User: The target is an ATP-binding protein from Actinomycetes: MEVKIGVQHAPREIVLESGQTAEEIERTVAEALTGKSQLLSLVDEHGRRVVVPADRLAYVDIGEPSGRKVGFGAL

The starting nanobody, numbered sequentially along its chain, is: DVQLVESGGGLVQPGGSLRLSCAASGFTSSIRVMGWFRQAPGKEREFIGAILVLVGATYYAISERGRFTISRDNSKNTLYLQMNSLRPEDTAVYYCAANTKILLLMDDENAWQYWGQGTLVTVSS

Backbone model:
């Protein structure tokens, strides 16, 4: 699942591929929103950790579940 | 491609209650957050609160004092605002809003993608 993170005052999104569900990712984001966590920390499919301070977040774009491909299959 | 329609507004006496509804239709599967705003005559649009669609977590403006409750019925794609202990100062047009991205700056009206037309609530004796 592709996750895009908008960071305040940053020109580019942070992009990662996550093995988690949209609900699992949204729960992690909710904890950053409530102040239970000072950091948004997500792990990509290669085990790399992406860490963003919660007060720097602008948005989190959780992609569609199950990679939906238009028309071309396994290109 | 998402339409939002508010209902349930009307005239109510001070101390009364109303429940507002917002029905979402169209491509609603992409919506991640829904929220409520209001705009009193001559004032800027004011954030009330929001709900995350998947986990149901709710967030309220700092000025909110617990008289309003946000909930959502996933099976009907309907957002609710329960308003209790209403005061004349609560007189406003109430707007439903939705976004495909989870917003961290929820009180910024310019960040929201979809808006309803609003429903008028008048609190007067």
């Amino acid at each position: 699942m592709e996750v895009k993170i908008g960071v305040q005052h940053a020109p580019r999104e942070i992009v990662l591929e996550s093995g988690q569900t949209a609900e699992e990712i949204e729960r992690t984001v909710a904890e950053a929103l409530t102040g239970k966590s000072q950091l948004l920390s997500l792990v990509d499919e290669h085990g790399r950790r992406v860490v963003v301070p919660a007060d720097r977040l602008a948005y989190v774009d959780i992609g569609e579940p199950s990679g939906r491909k238009v028309g071309f299959g396994a290109l | 491609d998402v339409q939002l329609v508010e209902s349930g507004g009307g005239l109510v006496q001070p101390g009364g209650s109303l429940r507002l509804s917002c029905a979402a239709s169209g491509f609603t599967s992409s919506i991640r957050v829904m929220g409520w705003f209001r705009q009193a005559p001559g004032k800027e649009r004011e954030f009330i609160g929001a709900i995350l669609v998947l986990v149901g977590a709710t967030y309220y403006a700092i000025s909110e004092r617990g008289r309003f409750t946000i909930s959502r019925d996933n099976s009907k794609n309907t957002l609710y605002l329960q308003m209790n202990s209403l005061r004349p100062e609560d007189t406003a047009v109430y707007y439903c809003a939705a976004n495909t991205k989870i917003l961290l700056l929820m009180d910024d009206e310019n960040a929201w993608q979809y808006w309803g037309q609003g429903t008028l609530v008048t609190v007067s004796s």

All structures and effects on binding here are computed, not measured.

Would Ile102→Leu strengthen how the binder grips the target?

Model: No, it weakens the predicted grip. In CDR3, either residue lies against target Glu26 and Val29 and forms a backbone hydrogen bond with target Val60. With leucine, however, binder Leu52 and Met106 lose target Leu33, and binder Leu104 loses target Tyr59. Isoleucine's shape may help seat the surrounding interface.

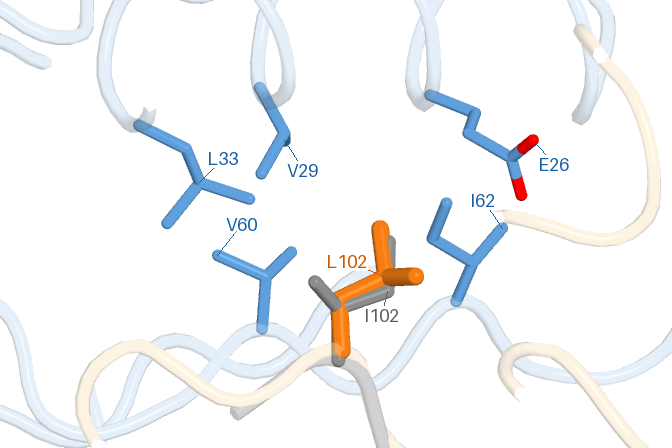
Ile102→Leu is shown with the old side chain gray, the new one orange, and target residues, including Glu26, Val29 and Val60, blue. The close-ups each come from a single predicted structure, whose polar contacts are dashed; a bond that most other predictions lack is treated as absent in the text.

User: Is the Ile102→Glu + Leu105→Phe mutant worse at binding than the parent?

Model: Yes, it is predicted to be far worse. In the parent, Ile102 meets target Glu26 and Val29, and Leu105 meets target Gln8. The mutant cannot be placed reliably, so its contacts are unknown. A charge beside target Glu26 is plausibly costly, but the mutations' effects cannot be separated.

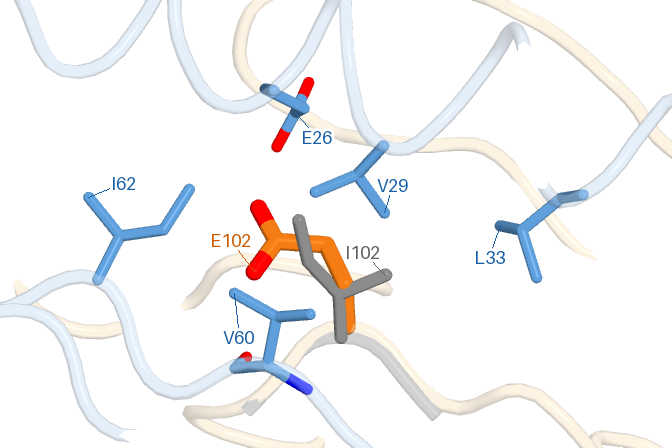
Ile102→Glu is shown with target Glu26, Val29, Leu33, Val60 and Ile62.

User: Can you tell me whether Tyr59→Glu + Met106→Leu damages the interface?

Model: It is predicted to benefit binding, and this mutant becomes the parent. In CDR2, binder Tyr59 rests on target Leu33, whereas glutamate only grazes Leu33 and Thr34. In CDR3, Leu106 keeps methionine's contact with target Leu33. The less flexible leucine may cover that hydrophobic spot more economically, though either mutation could supply the gain.

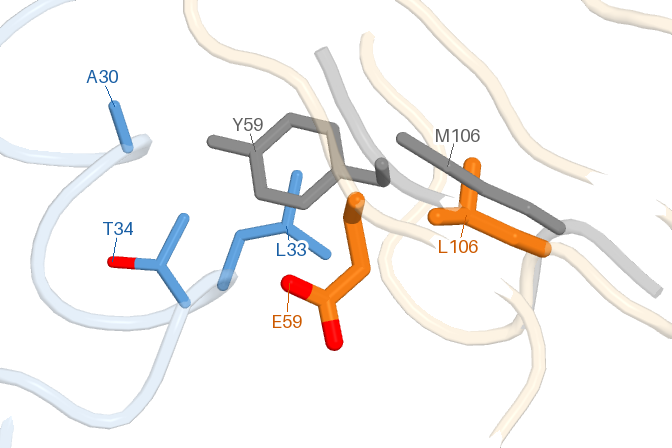
Tyr59→Glu + Met106→Leu is shown beside target Ala30, Leu33 and Thr34.

User: For binding, is Ala57→Met an upgrade or a downgrade?

Model: A large predicted downgrade. This CDR2 alanine just reaches target Ala30. Methionine presses against Ala30, Leu33 and Thr34 on the target helix, while binder Leu105 loses target Ala58. The extra bulk may lever the binder out of position despite adding contact locally.

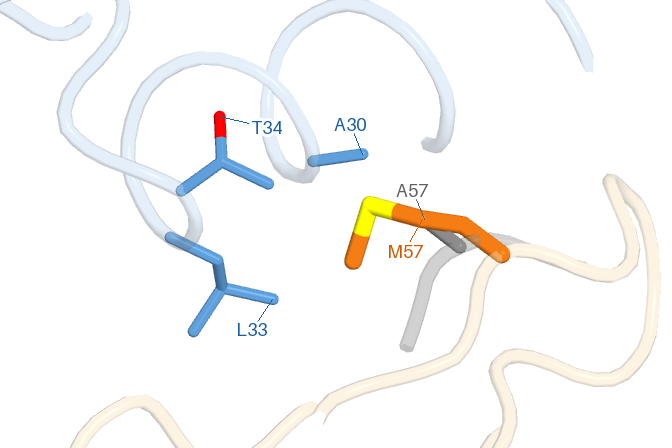
Ala57→Met appears with target Ala30, Leu33 and Thr34.

User: Would Asp107→Arg strengthen the binder's hold?

Model: Yes, it strengthens predicted binding and is carried into the parent. Neither residue at this CDR3 position touches the target consistently, so contacts don't explain the gain. Trading negative charge for positive might suit a site with acidic residues, or might alter the loop's preferred shape.

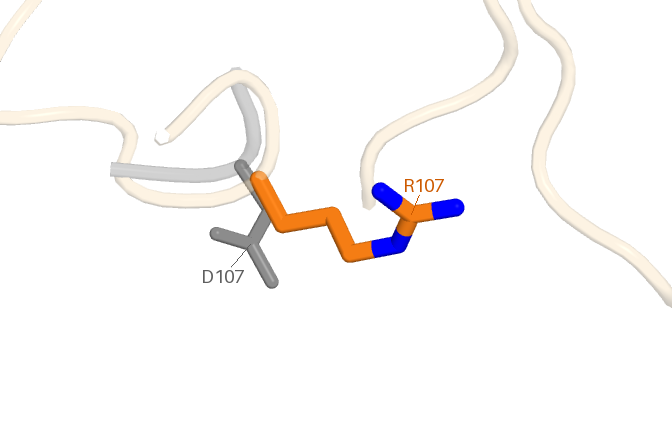
Asp107→Arg is shown with no target residue near enough to draw.

User: Does the Val55→Lys mutant bind worse than the parent?

Model: Yes, far worse in the prediction. Val55 in CDR2 nestles against target Glu26 and Arg27, and its backbone hydrogen-bonds to that glutamate. Lysine retains only a glancing contact with target Glu26. Although their charges are complementary, this spot seems to need a compact side chain.

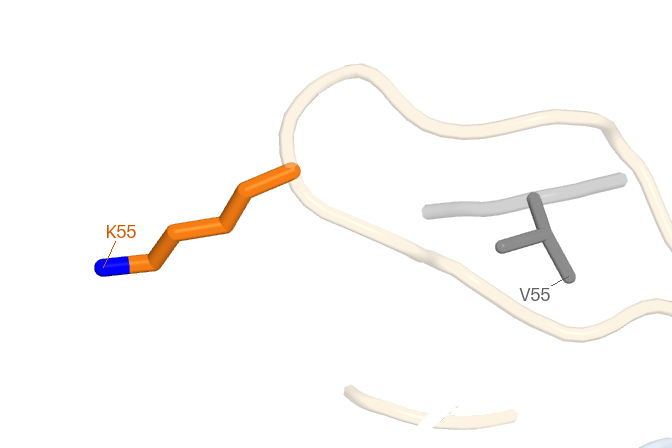
Val55→Lys is shown with the old binder laid onto the new pose and no target residue close enough to draw.

User: Does Val53→Tyr + Leu104→Pro damage the interface?

Model: Yes, binding is expected to suffer badly. In CDR3, Leu104 sits among target Val29, Leu33, Leu57, Ala58 and Tyr59, pairing backbones with Ala58. Proline, which lacks an amide hydrogen, loses that bond and keeps only target Leu57 and Ala58. Binder Leu52 and Leu105 also lose contacts. In CDR2, Tyr53 gains a backbone hydrogen bond to target Glu26, which valine only skims. Proline is the likelier cause, but it is not tested alone.

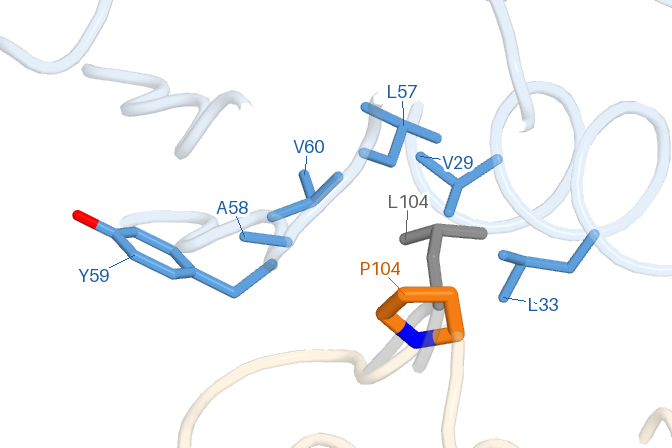
Leu104→Pro is shown among target Val29, Leu33, Leu57, Ala58 and Tyr59.

User: Is Ile102→Met an upgrade or a downgrade?

Model: A steep downgrade in computed binding. Methionine keeps isoleucine's contacts with target Glu26, Val29 and Ile62 and the backbone bond to Val60, and now also leans on that valine. Binder Arg32 loses its hydrogen bond to target Ile62. Together with the leucine result, this suggests that isoleucine's branching next to the backbone matters beyond hydrophobicity.

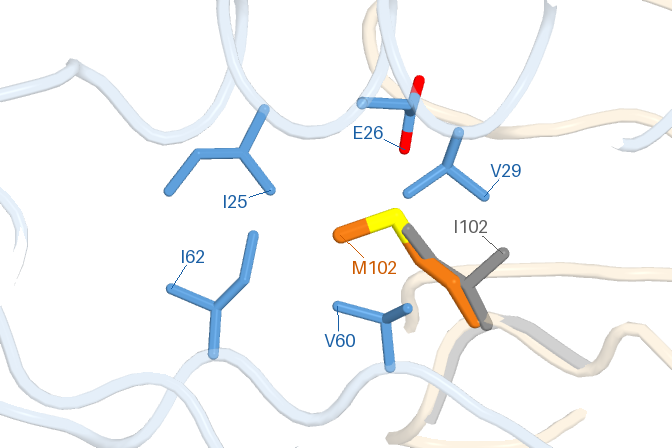
Ile102→Met appears with target Ile25, Glu26, Val29, Val60 and Ile62.

User: Would Val55→Thr + Leu104→Tyr tighten the grip?

Model: No, it greatly weakens the modelled grip. Threonine preserves valine's contacts and adds a hydrogen bond to target Glu26. Tyrosine keeps the backbone pairing and reaches target Ala54 but gives up target Val29 and Tyr59, while binder Leu105 leaves target Gln8. Both mutations add a hydroxyl that may be costly to bury, and either could be responsible.

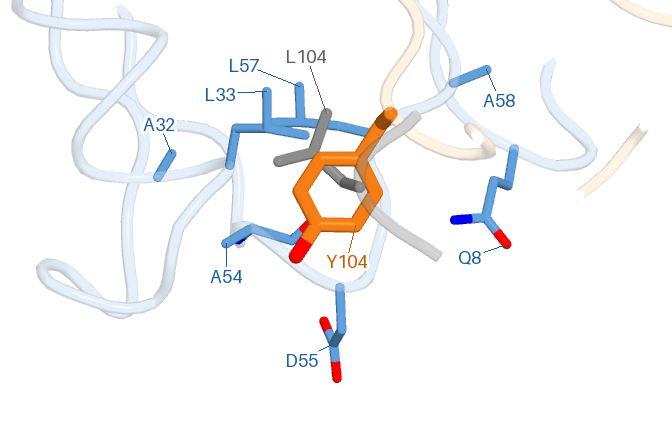
Leu104→Tyr is shown with target Gln8, Leu33, Ala54, Leu57 and Ala58.

User: Is the Arg32→Ser mutant worse at binding than the parent?

Model: No, they are predicted to be comparable, and the parent stays. Arg32 in CDR1 hydrogen-bonds to the backbone of target Ile62. Serine loses that bond and merely brushes target Glu26, and binder Leu54 loses target Glu23. These interactions appear dispensable, so the lost Arg32 bond probably does not explain the Ile102→Met result.

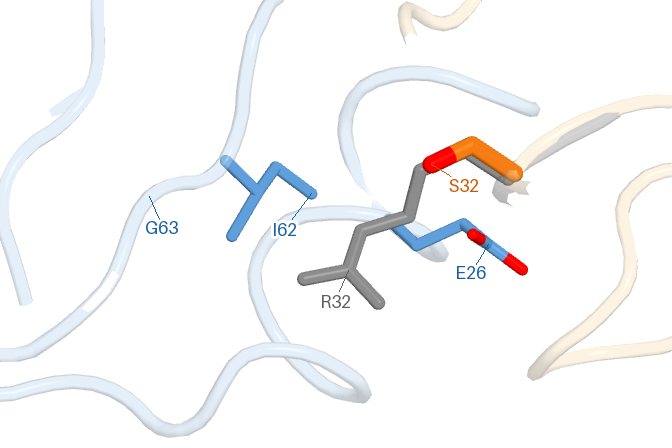
Arg32→Ser is shown near target Glu26, Ile62 and Gly63.

User: Can you tell me whether Leu52→Ile harms the interface?

Model: Yes, predicted binding suffers greatly. Both isomers at this CDR2 position touch Glu26, Ala30 and Leu33 on the target helix. Elsewhere, binder Ile102 loses target Ile62, while binder Arg32 gains contact there and a salt bridge to target Glu26. These shifts don't readily explain so large a drop, though moving the branch may spoil a close fit.

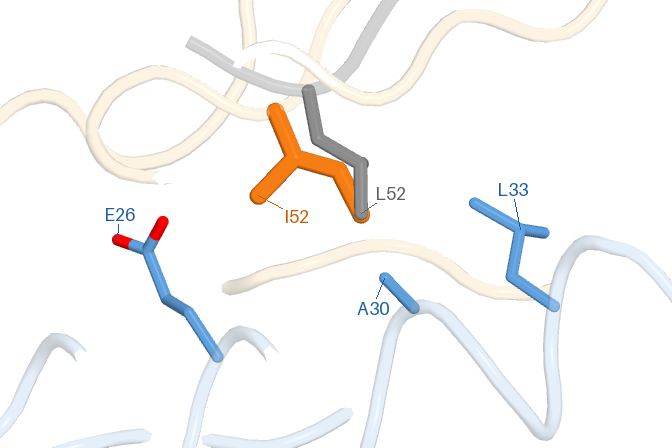
Leu52→Ile appears against target Glu26, Ala30 and Leu33.

User: For binding, is Lys101→Arg + Ile102→Leu an upgrade or a downgrade?

Model: A major downgrade, as modelled. Lys101 in CDR3 lies along target Tyr59 and Asp61. Arginine does too, adding salt bridges to target Glu13 and Asp61. Leu102 keeps isoleucine's contacts and also rests against target Val60. Leucine alone is unfavorable in the starting design, so it probably contributes, and the new salt bridges do not rescue the pair.

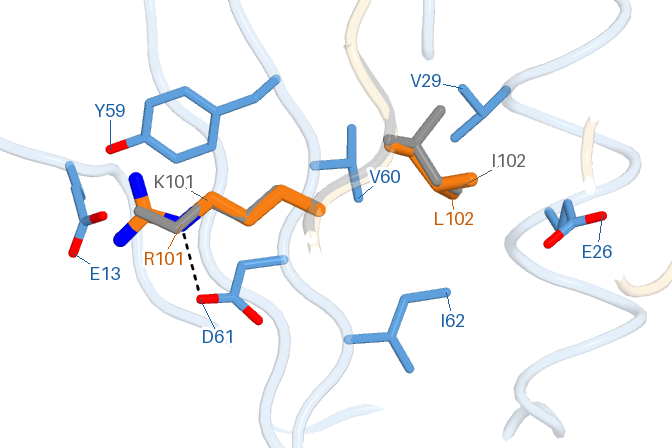
Lys101→Arg + Ile102→Leu is shown with target Glu13, Glu26, Val29, Tyr59, Val60 and Asp61.

User: Would Leu104→Phe strengthen how the binder grips the target?

Model: Yes, it strengthens computed binding, and this mutant becomes the parent. Phenylalanine retains leucine's contacts with target Val29, Leu33, Leu57, Ala58 and Tyr59, including the backbone bond to Ala58, and extends to target Ala32. Binder Ile102 loses target Ile62. The larger nonpolar ring probably fills the space between the target's helix and strand more completely.

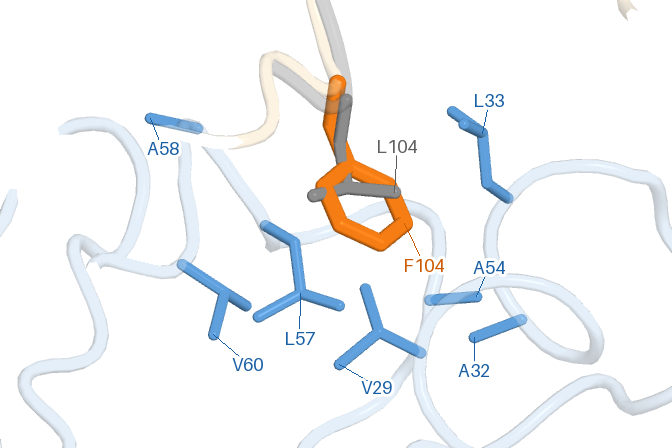
Leu104→Phe is shown among target Val29, Ala32, Leu33, Leu57 and Ala58.

User: Is the Ala57→Arg + Phe104→Ile mutant worse than this parent?

Model: Yes, its predicted binding is far worse. Arginine bears on target Ala30 and Thr34, which alanine hardly reaches. Ile104 keeps the backbone bond but loses target Val29, Ala32 and Tyr59, although binder Ile102 regains target Ile62. Crowding at binder position 57, as suspected with methionine, and underfilling at 104 could both contribute.

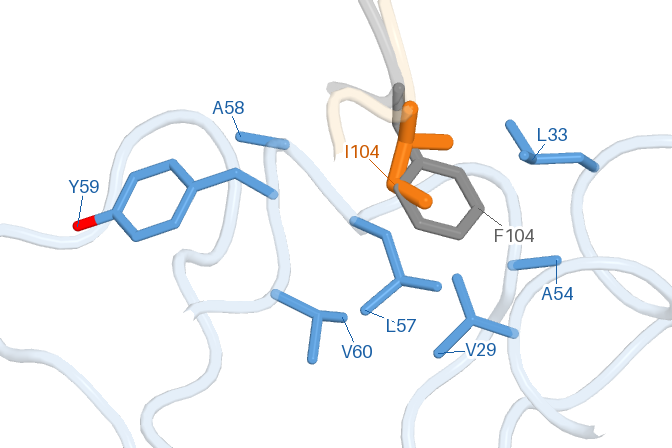
Phe104→Ile appears with target Val29, Leu33, Leu57, Ala58 and Tyr59.

User: Does Val53→Arg damage the interface?

Model: No, binding is expected to hold, though the mutation is not kept. Valine and arginine alike make only slight contact with target Glu26, and binder Arg32 picks up target Ile62. This CDR2 position seems peripheral enough to accept a long, charged side chain.

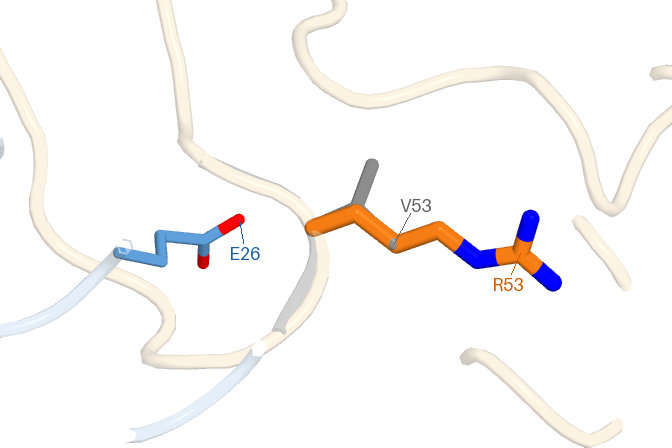
Val53→Arg is shown beside target Glu26.

User: Is Gly56→Asn an upgrade or a downgrade?

Model: Neither; it is a predicted sideways move, and the parent is unchanged. This CDR2 glycine grazes target Glu26, while asparagine has no lasting target contact. The loop apparently accommodates a side chain here without gaining anything from it.

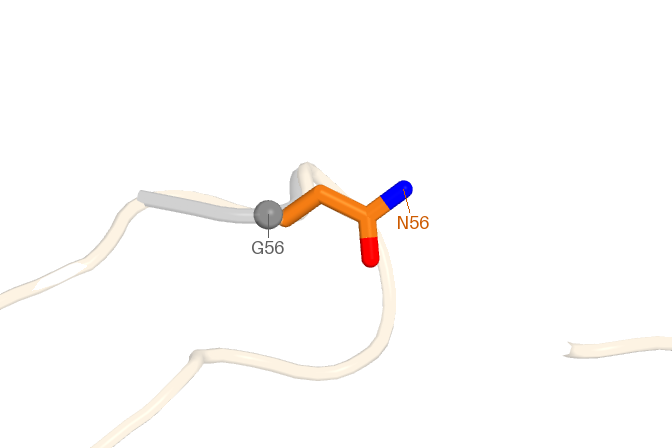
Gly56→Asn is shown with no target residue close enough to include.

User: Would Phe104→His strengthen the grip?

Model: No, it sharply weakens the predicted grip. Histidine keeps the backbone pairing, touches target Asp55, and hydrogen-bonds to target Gln8 and the Leu57 backbone. But it abandons target Val29, Ala32 and Tyr59, while binder Leu52 loses target Leu33 and binder Leu105 loses target Gln8 and Ala58. Polar bonds seem a poor substitute for hydrophobic filling here.

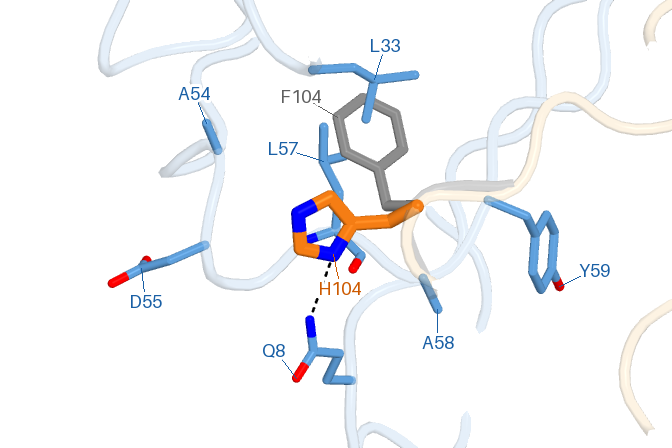
Phe104→His is shown with target Gln8, Leu33, Asp55, Leu57 and Ala58.

User: Does the Leu103→Ile + Phe104→Tyr mutant bind worse than the parent?

Model: Yes, far worse by prediction. At CDR3 position 103, either isomer only skims target Leu33, Ala58 and Tyr59. Tyr104 keeps phenylalanine's contacts and adds a hydrogen bond to the backbone of target Val29, while binder Leu105 loses target Ala58. A costly buried hydroxyl would fit both Tyr104 mutants, but each carries another mutation, and Ile103 might distort the loop.

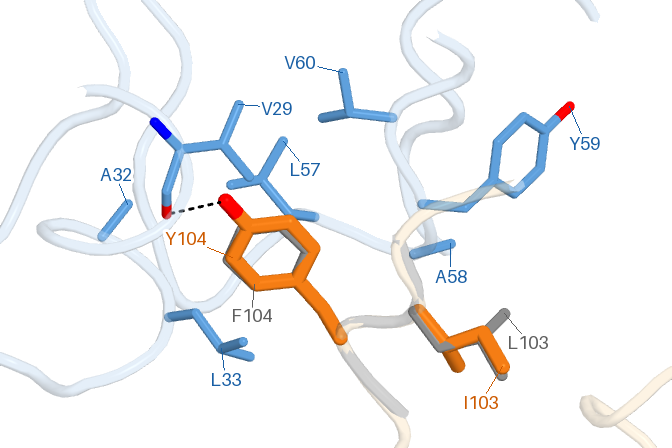
Leu103→Ile + Phe104→Tyr appears with target Val29, Ala32, Leu33, Ala58 and Tyr59.

User: Can you tell me whether Arg32→Ala damages the interface?

Model: Predicted binding holds, and the parent is retained. Here the CDR1 arginine only brushes target Ala22, Glu26, Ile62 and Gly63, and alanine keeps just a faint touch on Glu26. As with serine, the result suggests that the long side chain contributes little.

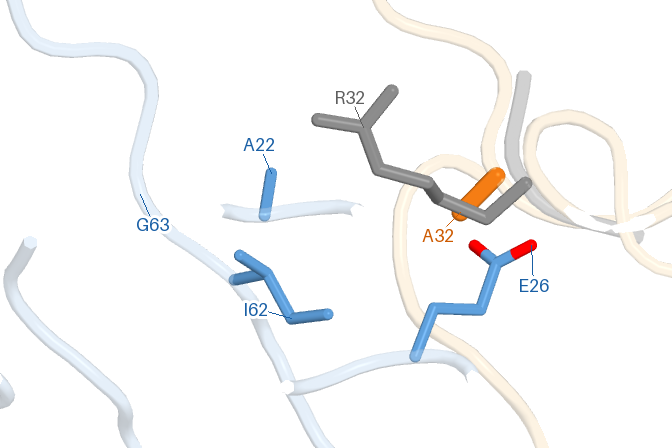
Arg32→Ala is shown near target Ala22, Glu26, Ile62 and Gly63.

User: Which design is best overall?

Model: The one carrying Tyr59→Glu + Leu104→Phe + Met106→Leu + Asp107→Arg, which is predicted to bind far better than the start and has a confidently modelled interface. Its sequence is: DVQLVESGGGLVQPGGSLRLSCAASGFTSSIRVMGWFRQAPGKEREFIGAILVLVGATEYAISERGRFTISRDNSKNTLYLQMNSLRPEDTAVYYCAANTKILFLLRDENAWQYWGQGTLVTVSS

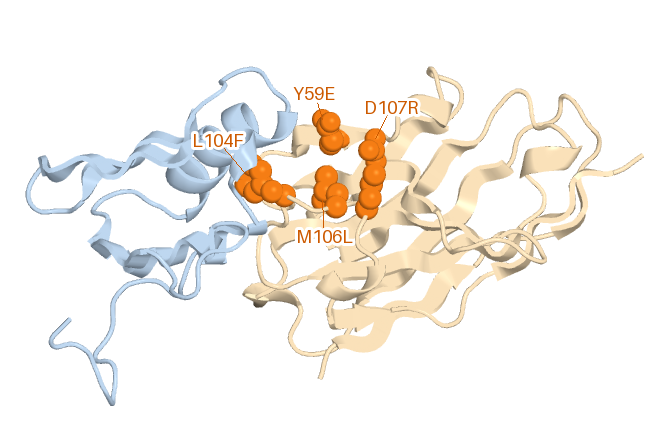
The whole final complex is shown with the target pale blue, the binder pale orange, and side chains that differ from the start as orange spheres.

User: What does this target want from a binder?

Model: The predictions favor closely fitted nonpolar side chains over the target's helix and neighboring strand. In CDR3, positions 102 and 104 pair their backbones with target Val60 and Ala58. Isoleucine is preferred at 102 over leucine or methionine, and phenylalanine at 104 over leucine or histidine. Around them, binder Lys101 lies along target Tyr59 and Asp61, binder Leu105 meets target Gln8 and Ala58, and binder Leu106 covers target Leu33.

CDR2 holds the helix through Leu52, Leu54 and Val55, the latter two offering backbone hydrogen bonds to target Glu26. The predictions favor leucine at 52, compact valine at 55 and small alanine at 57. Binder positions 32, 53 and 56 tolerate the substitutions tried, Glu59 and Leu106 help as a pair, and Arg107 helps without steady contact.

They disfavor bulk at binder position 57, lysine at 55, altered branching at 52 or 102, and a polar ring or, probably, proline at 104. Added hydrogen bonds and salt bridges are no guarantee of better predicted binding, so the hydrophobic fit and backbone pairing come first.